The target is a plasmid maintenance system killer protein from Actinomycetota: MKVRFKGNKLEKLCTDENEMQKKRPDLKKKLRLRIKALETSETLASLPQDDPGGRWHALHGERAGTWAAELSGNWRLIIEPKPNQPHAHEITVIDITDYH

The starting design is a 66-residue minibinder: MTEEELIQWFLNWAEEFERDLKEILRQNYEDGISEEEMERKLDELFDDFDEIYKYFMRELRKIRAQ

A model of the two together, with the target as the first chain:
Amino acid sequence: MKVRFKGNKLEKLCTDENEMQKKRPDLKKKLRLRIKALETSETLASLPQDDPGGRWHALHGERAGTWAAELSGNWRLIIEPKPNQPHAHEITVIDITDYH
Amino acid sequence: MTEEELIQWFLNWAEEFERDLKEILRQNYEDGISEEEMERKLDELFDDFDEIYKYFMRELRKIRAQ
């Protein structure tokens, strides 16, 4: 899919392995794999099958219109598909957040 | 992505795995981390690589089915 990022800081963290190693060495391997899956998967709906280790799922309620994937520990990668439809070919990475 | 690009991507992960493995073994032999701590680090390393290996195989099968 086409992968966009919400802001330059998040883009650098998700795409520059030196920045990943410096800022989030705890997330580096999982983050690289989740981003690779986003780049190589054809549609939003194909993610759960293409990258089952990510446990990709739609969020609901106040987070409706976004999807989450697992990183390390309680950390999650949050994306916003454009449009919010199963056939979407474009997504924006909007956050890396700690669930607890 | 081509099969050649996927194979190179996986080989890069295998090289990183080898470096990480060597470092964990060095920490035990030279820095004296316990066998228990070494085992915990090795278990994590192998778990991470297992997920990467399975992703590689799924992508390879998709490419070859096209």

The site centres on a target helix where positively charged K29, K30, R32, R34 and K36 surround hydrophobic L33 and A37. Beside it lies an acidic patch at target D50 and D51. The binder meets this surface with two helices, presenting W9, W13, E16 and D20 from the first and a stripe running from D48 to K62 from the second.

All structures and outcomes here are computed predictions, and none has been confirmed by experiment. Each trial makes one replacement in the baseline, meaning the best design so far.

## Trial 1: Y55S

Y55S is expected to weaken the complex greatly. In helix 2, the binder's tyrosine lies against target L33, K36 and A37 and hydrogen-bonds to T40. With serine, the binder cannot be placed reliably, probably because so small a side chain leaves that patch uncovered.

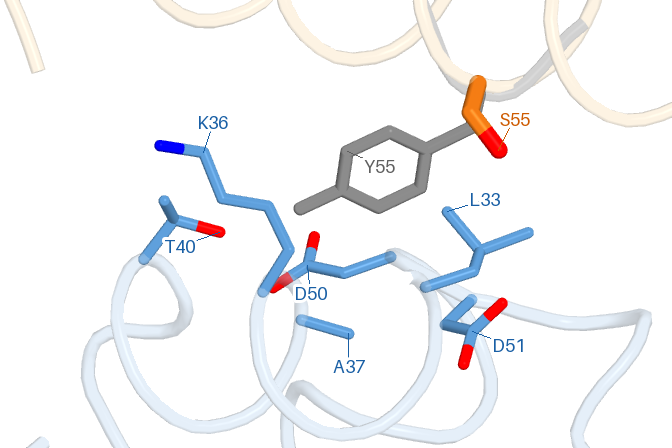
Y55S laid onto the earlier design's pose, with the old side chain gray, the new one orange and target L33, K36, A37, T40, D50 and D51 blue. Here and below, any dashes link polar atoms that lie close in one sampled model; the description keeps to bonds found in a majority of the models.

## Trial 2: E16Q

Let's talk about E16Q. It hurts predicted binding. Binder E16, in helix 1, forms a salt bridge with target R32 but also sits near the negative target E17. Neutral glutamine leaves the binding arrangement uncertain, suggesting that the attraction is worth more than the repulsion costs.

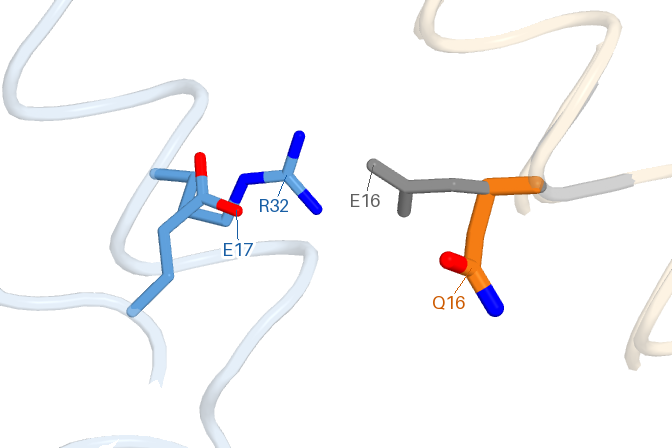
E16Q laid onto the earlier design's pose, with target E17 and R32.

## Trial 3: E59M

The modelled interaction of the E59M variant gains a great deal of strength over the baseline. Glutamate in helix 2 puts a negative charge beside target D50, whereas methionine rests against that residue uncharged. Relief from repulsion plausibly explains the gain, which comes even though binder Y55 loses its hydrogen bond to target T40. E59M is carried forward.

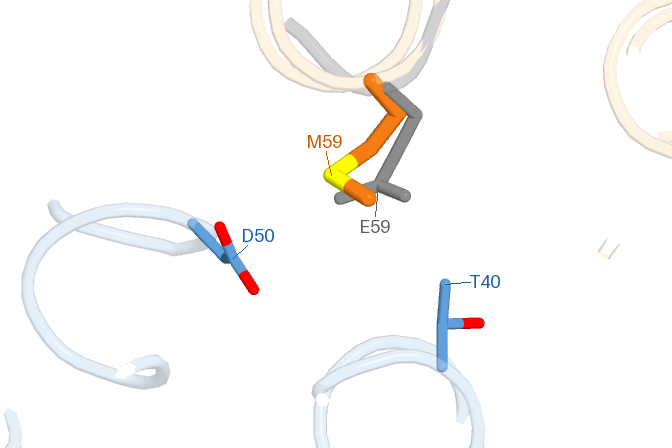
E59M with target T40 and D50.

## Trial 4: E51D

E51D is likely beneficial for binding, the prediction says. Either acid at this helix 2 position forms salt bridges with target K30 and R34. The shorter aspartate trades contact with target L33 for G53 and no longer crowds the target's own D51, which may ease repulsion.

Nearby, binder D47 gains a salt bridge to target K30 and binder Y55 reaches target D51, while binder R58 loses its hydrogen bond to the backbone of target D50. E51D joins the baseline.

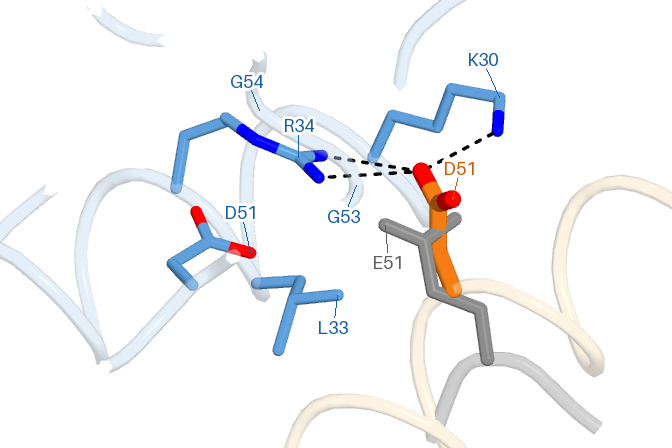
E51D with target K30, L33, R34, D51 and G53.

## Trial 5: I52L

I52L is expected to weaken the complex. Isoleucine and leucine both only graze target L33 from helix 2, so the contacts do not explain the loss.

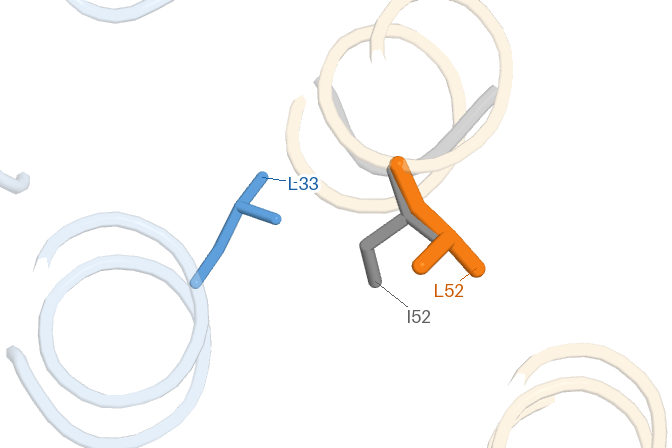
I52L with target L33.

## Trial 6: W13Y

Consider W13Y. It reduces predicted binding. The helix 1 tryptophan leans on target K29 and R32, whose long side chains make good partners for a broad aromatic face. Tyrosine hardly reaches them, presumably because its ring is smaller.

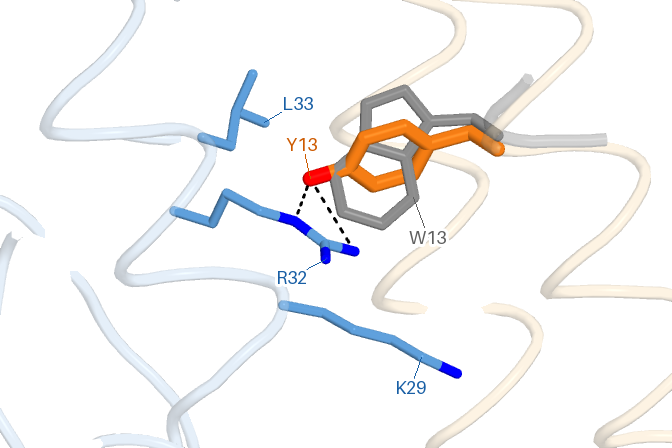
W13Y with target K29, R32 and L33.

## Trial 7: R58M

The R58M variant keeps about the same computed binding strength as the baseline. In helix 2, arginine touches target P52 and hydrogen-bonds to the backbone of target Q49. Methionine lies against both without that bond, while binder D51 comes near the like-charged target D51. The hydrogen bond seems dispensable, but with no clear gain, R58 stays.

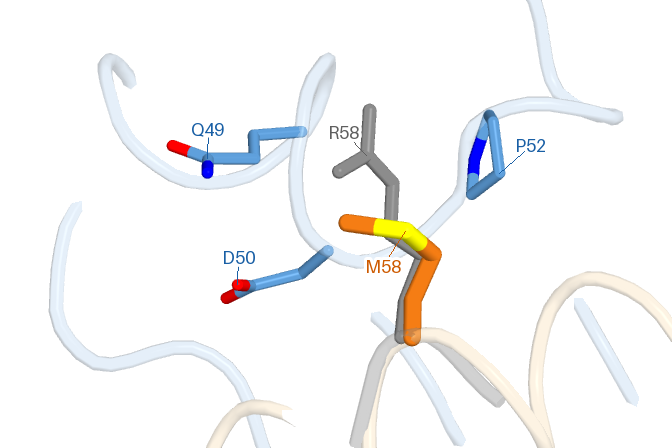
R58M with target Q49, D50 and P52.

## Trial 8: E16A

E16A is predicted to be highly detrimental to binding. In the baseline, binder E16 contacts target K29 and pairs with R32. Alanine has neither the reach nor the charge, and no dependable complex emerges. Together with E16Q, this points to the value of an acid here.

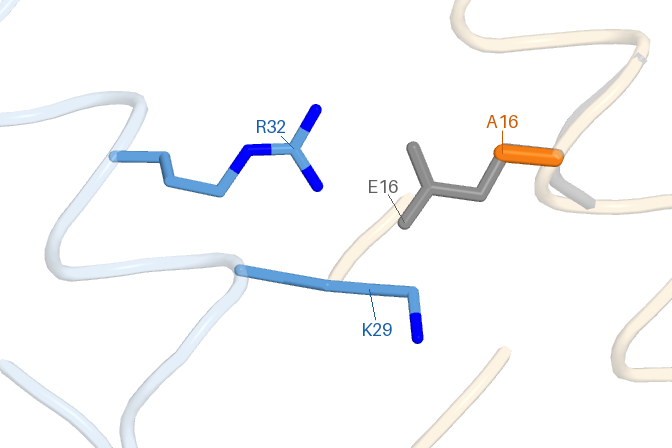
E16A laid onto the earlier design's pose, with target K29 and R32.

## Trial 9: W9E

W9E is expected to loosen the complex. The helix 1 tryptophan covers target L33 and K36. Glutamate makes a salt bridge to K36 but gives up L33, and binder Y55 loses touch with target D50. A new charge pair apparently cannot repay the lost hydrophobic contact.

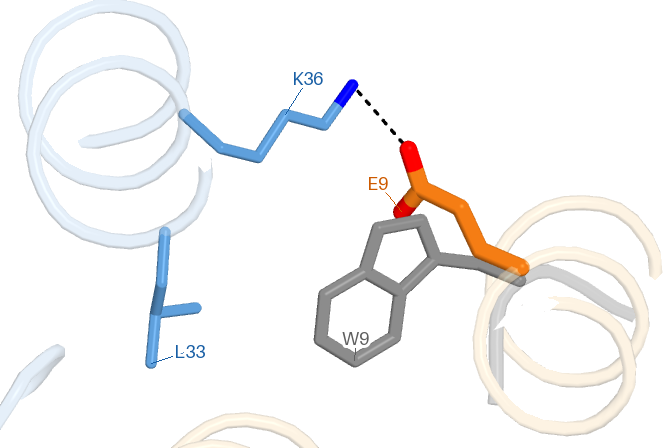
W9E with target L33 and K36.

## Trial 10: W13G

Let's look at W13G. It badly hurts modelled binding. Glycine makes no lasting contact where tryptophan meets target K29 and R32. The effects reach helix 2, where binder D51 leaves target G53 and binder Y55 leaves target K36. Besides removing the ring, glycine may make helix 1 less stable.

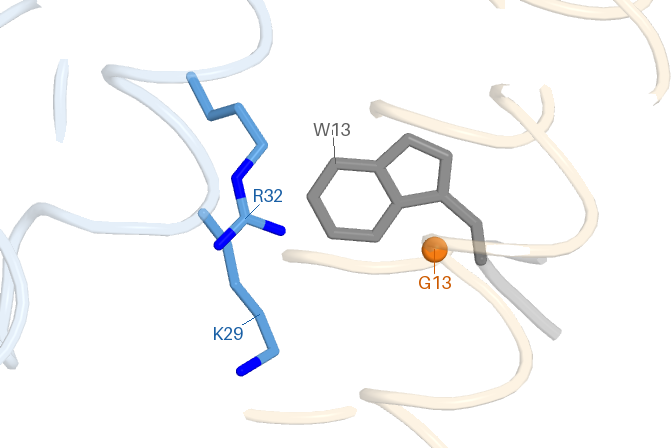
W13G with target K29 and R32.

## Trial 11: Y55W

The predicted interaction of the Y55W variant loses strength against the baseline. Binder Y55 now spans target L33, K36, A37, D50 and D51. Tryptophan retains L33, K36 and D51 but misses A37 and D50, so the larger ring seems a poorer match for this surface.

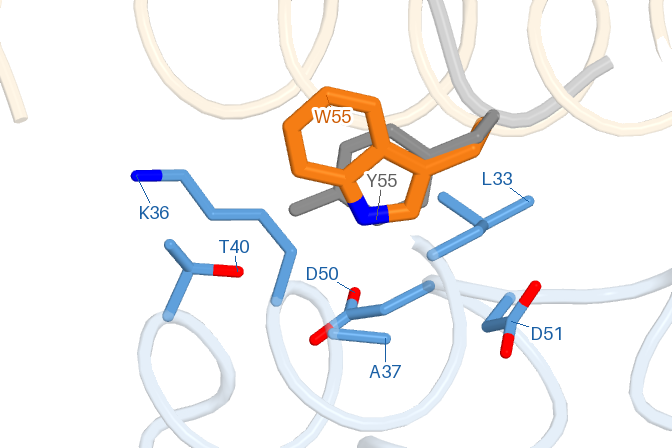
Y55W with target L33, K36, A37, D50 and D51.

## Trial 12: Y55E

Relative to the baseline, Y55E is expected to be very harmful to binding. The variant has no trustworthy placement on the target, so its contacts are unknown. Losing the ring over target L33 and A37 is a likely cause, perhaps compounded by adding negative charge near target D50 and D51.

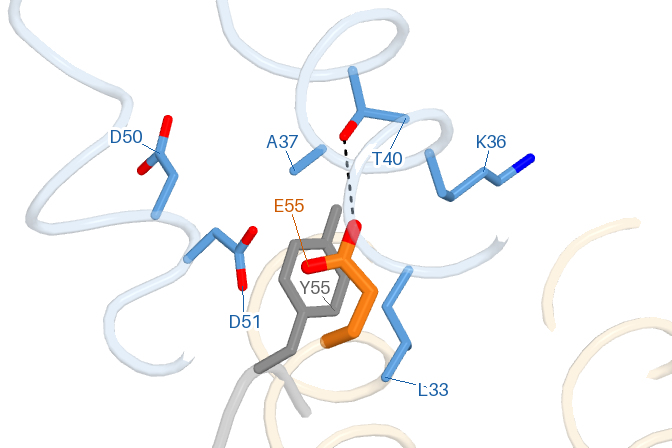
Y55E with target L33, K36, A37, D50 and D51.

## Trial 13: D20S

D20S is predicted to weaken the complex. The helix 1 aspartate forms a salt bridge with target K29. Serine, shorter and neutral, only brushes that lysine, and the missing charge pair probably accounts for the decline.

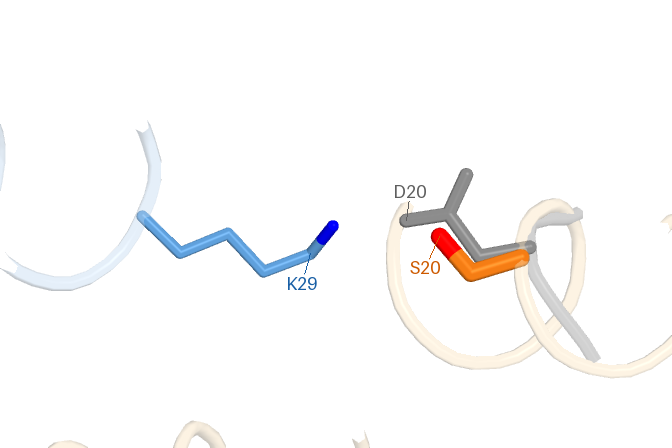
D20S with target K29.

## Trial 14: D20W

Now take D20W. It sharply lowers predicted binding. Tryptophan does settle against target K29, but it cannot reproduce the aspartate's salt bridge. Read alongside D20S, this suggests that position 20 needs charge and that bulk is no substitute.

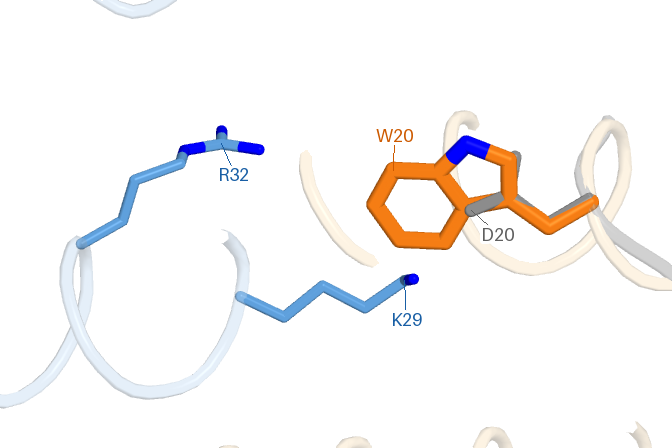
D20W with target K29 and R32.

## Trial 15: Y55L

The computed interaction of the Y55L variant falls far below the baseline in strength. Leucine keeps the tyrosine's contacts with target K36, A37 and D50 but loses L33 and D51. Salt bridges from binder D47 to target K30 and from binder D51 to target R34 also disappear, although binder D48 gains one with target K29. Hydrophobicity alone appears insufficient here.

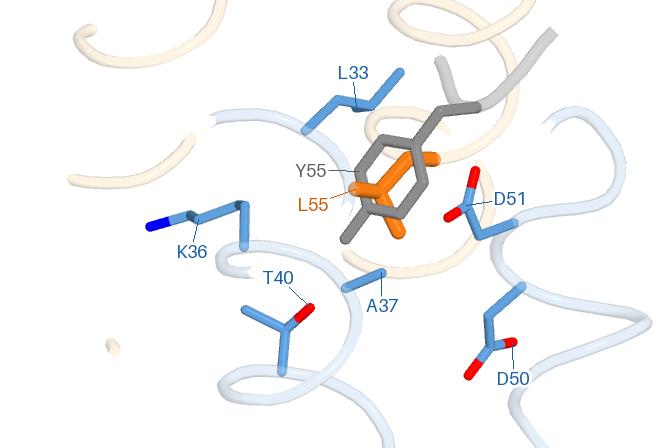
Y55L with target L33, K36, A37, D50 and D51.

## Trial 16: Y55V

Y55V is likely, by prediction, to be strongly detrimental to binding. Of the tyrosine's target partners, valine reaches only L33 and D51, and the bridge from binder D47 to target K30 is again lost. Binder I52, K54 and M59 pick up contacts, but these do not seem to make up for the span of a flat ring.

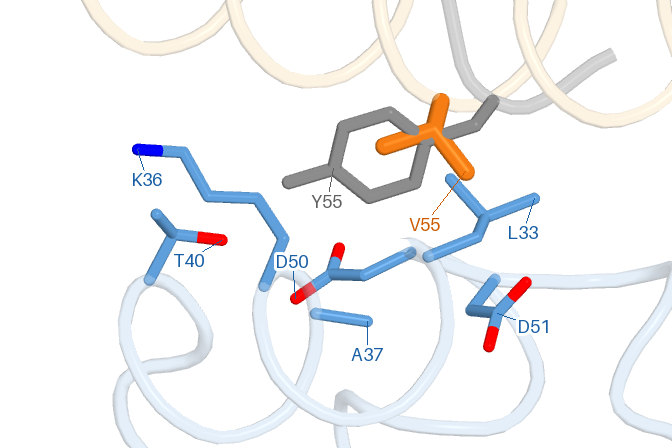
Y55V with target L33, K36, A37, D50 and D51.

## Trial 17: D48Q

D48Q is expected to leave the strength of the complex about unchanged. Like aspartate, glutamine at this helix 2 position lies against target K29 and K30, but it drops the salt bridge to K30. Binder D47 and D51 also pair with that lysine, which may make the charge redundant. The baseline keeps D48.

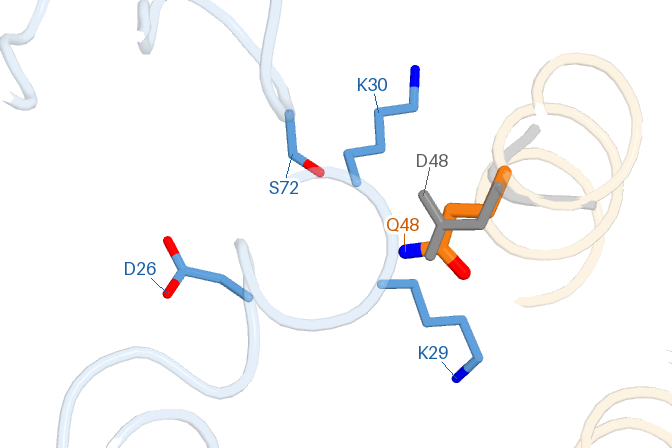
D48Q with target D26, K29, K30 and S72.

## Trial 18: E44K

Let's turn to E44K. It helps predicted binding. The helix 2 glutamate has no consistent contact with the target. Lysine lies along target D26 and hydrogen-bonds to its backbone and to target S72. The gain probably comes from extending the interface, and a positive charge may also suit the neighbourhood of D26. E44K is carried forward.

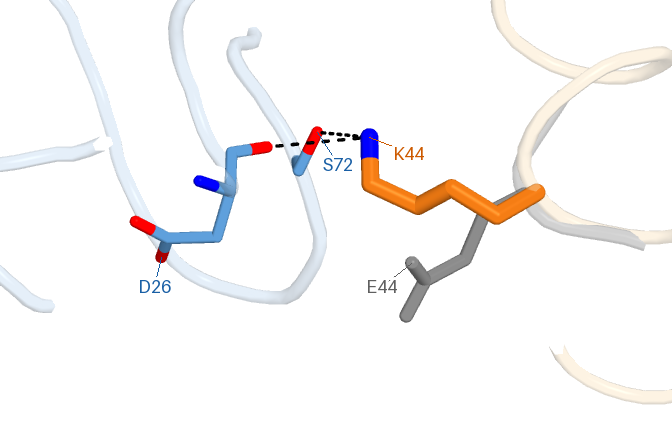
E44K with target D26 and S72.

## Trial 19: Y55F

The modelled interaction of the Y55F variant roughly matches the baseline in strength. Phenylalanine preserves the tyrosine's contacts with target L33, K36, A37, D50 and D51 and adds T40. This suggests that the ring does the work and the hydroxyl contributes little. The baseline retains Y55.

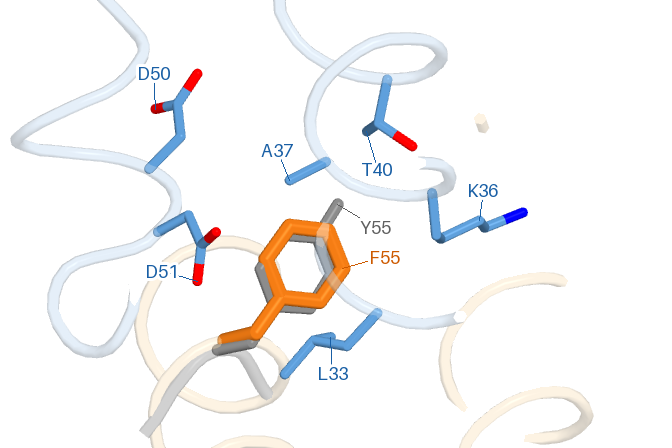
Y55F with target L33, K36, A37, T40, D50 and D51.

## What this target wants

The best design is E59M+E51D+E44K, predicted to bind far better than the start: MTEEELIQWFLNWAEEFERDLKEILRQNYEDGISEEEMERKLDKLFDDFDDIYKYFMRMLRKIRAQ

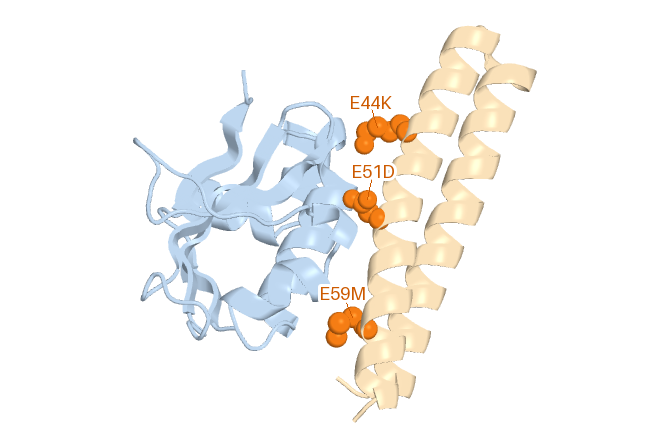
The whole final complex, with the target pale blue, the binder pale orange and the side chains changed by E59M+E51D+E44K as orange spheres.

The predictions favor an aromatic centre. Binder position 55 is best served by tyrosine or phenylalanine, reaching from target L33 and A37 to the acidic patch. Tryptophan fares worse there, and serine, glutamate, leucine and valine fare far worse. At binder positions 9 and 13, tryptophan beats the alternatives tried, with W9 covering target L33 and K36 and W13 lying against target K29 and R32.

Around that centre, they favor acids facing the target's basic residues: binder E16 for R32, D20 for K29, and the short D51 for K30 and R34. Near the target's acids the preference changes, with neutral binder M59 beside target D50 and binder K44 reaching target D26 and S72. Binder positions 48 and 58 each tolerate the neutral replacement tried, while position 52 prefers isoleucine to leucine for reasons that remain unclear.

The predictions argue against shrinking the aromatic side chains, removing the acids at binder positions 16 and 20, or placing a negative charge close to target D50 and D51.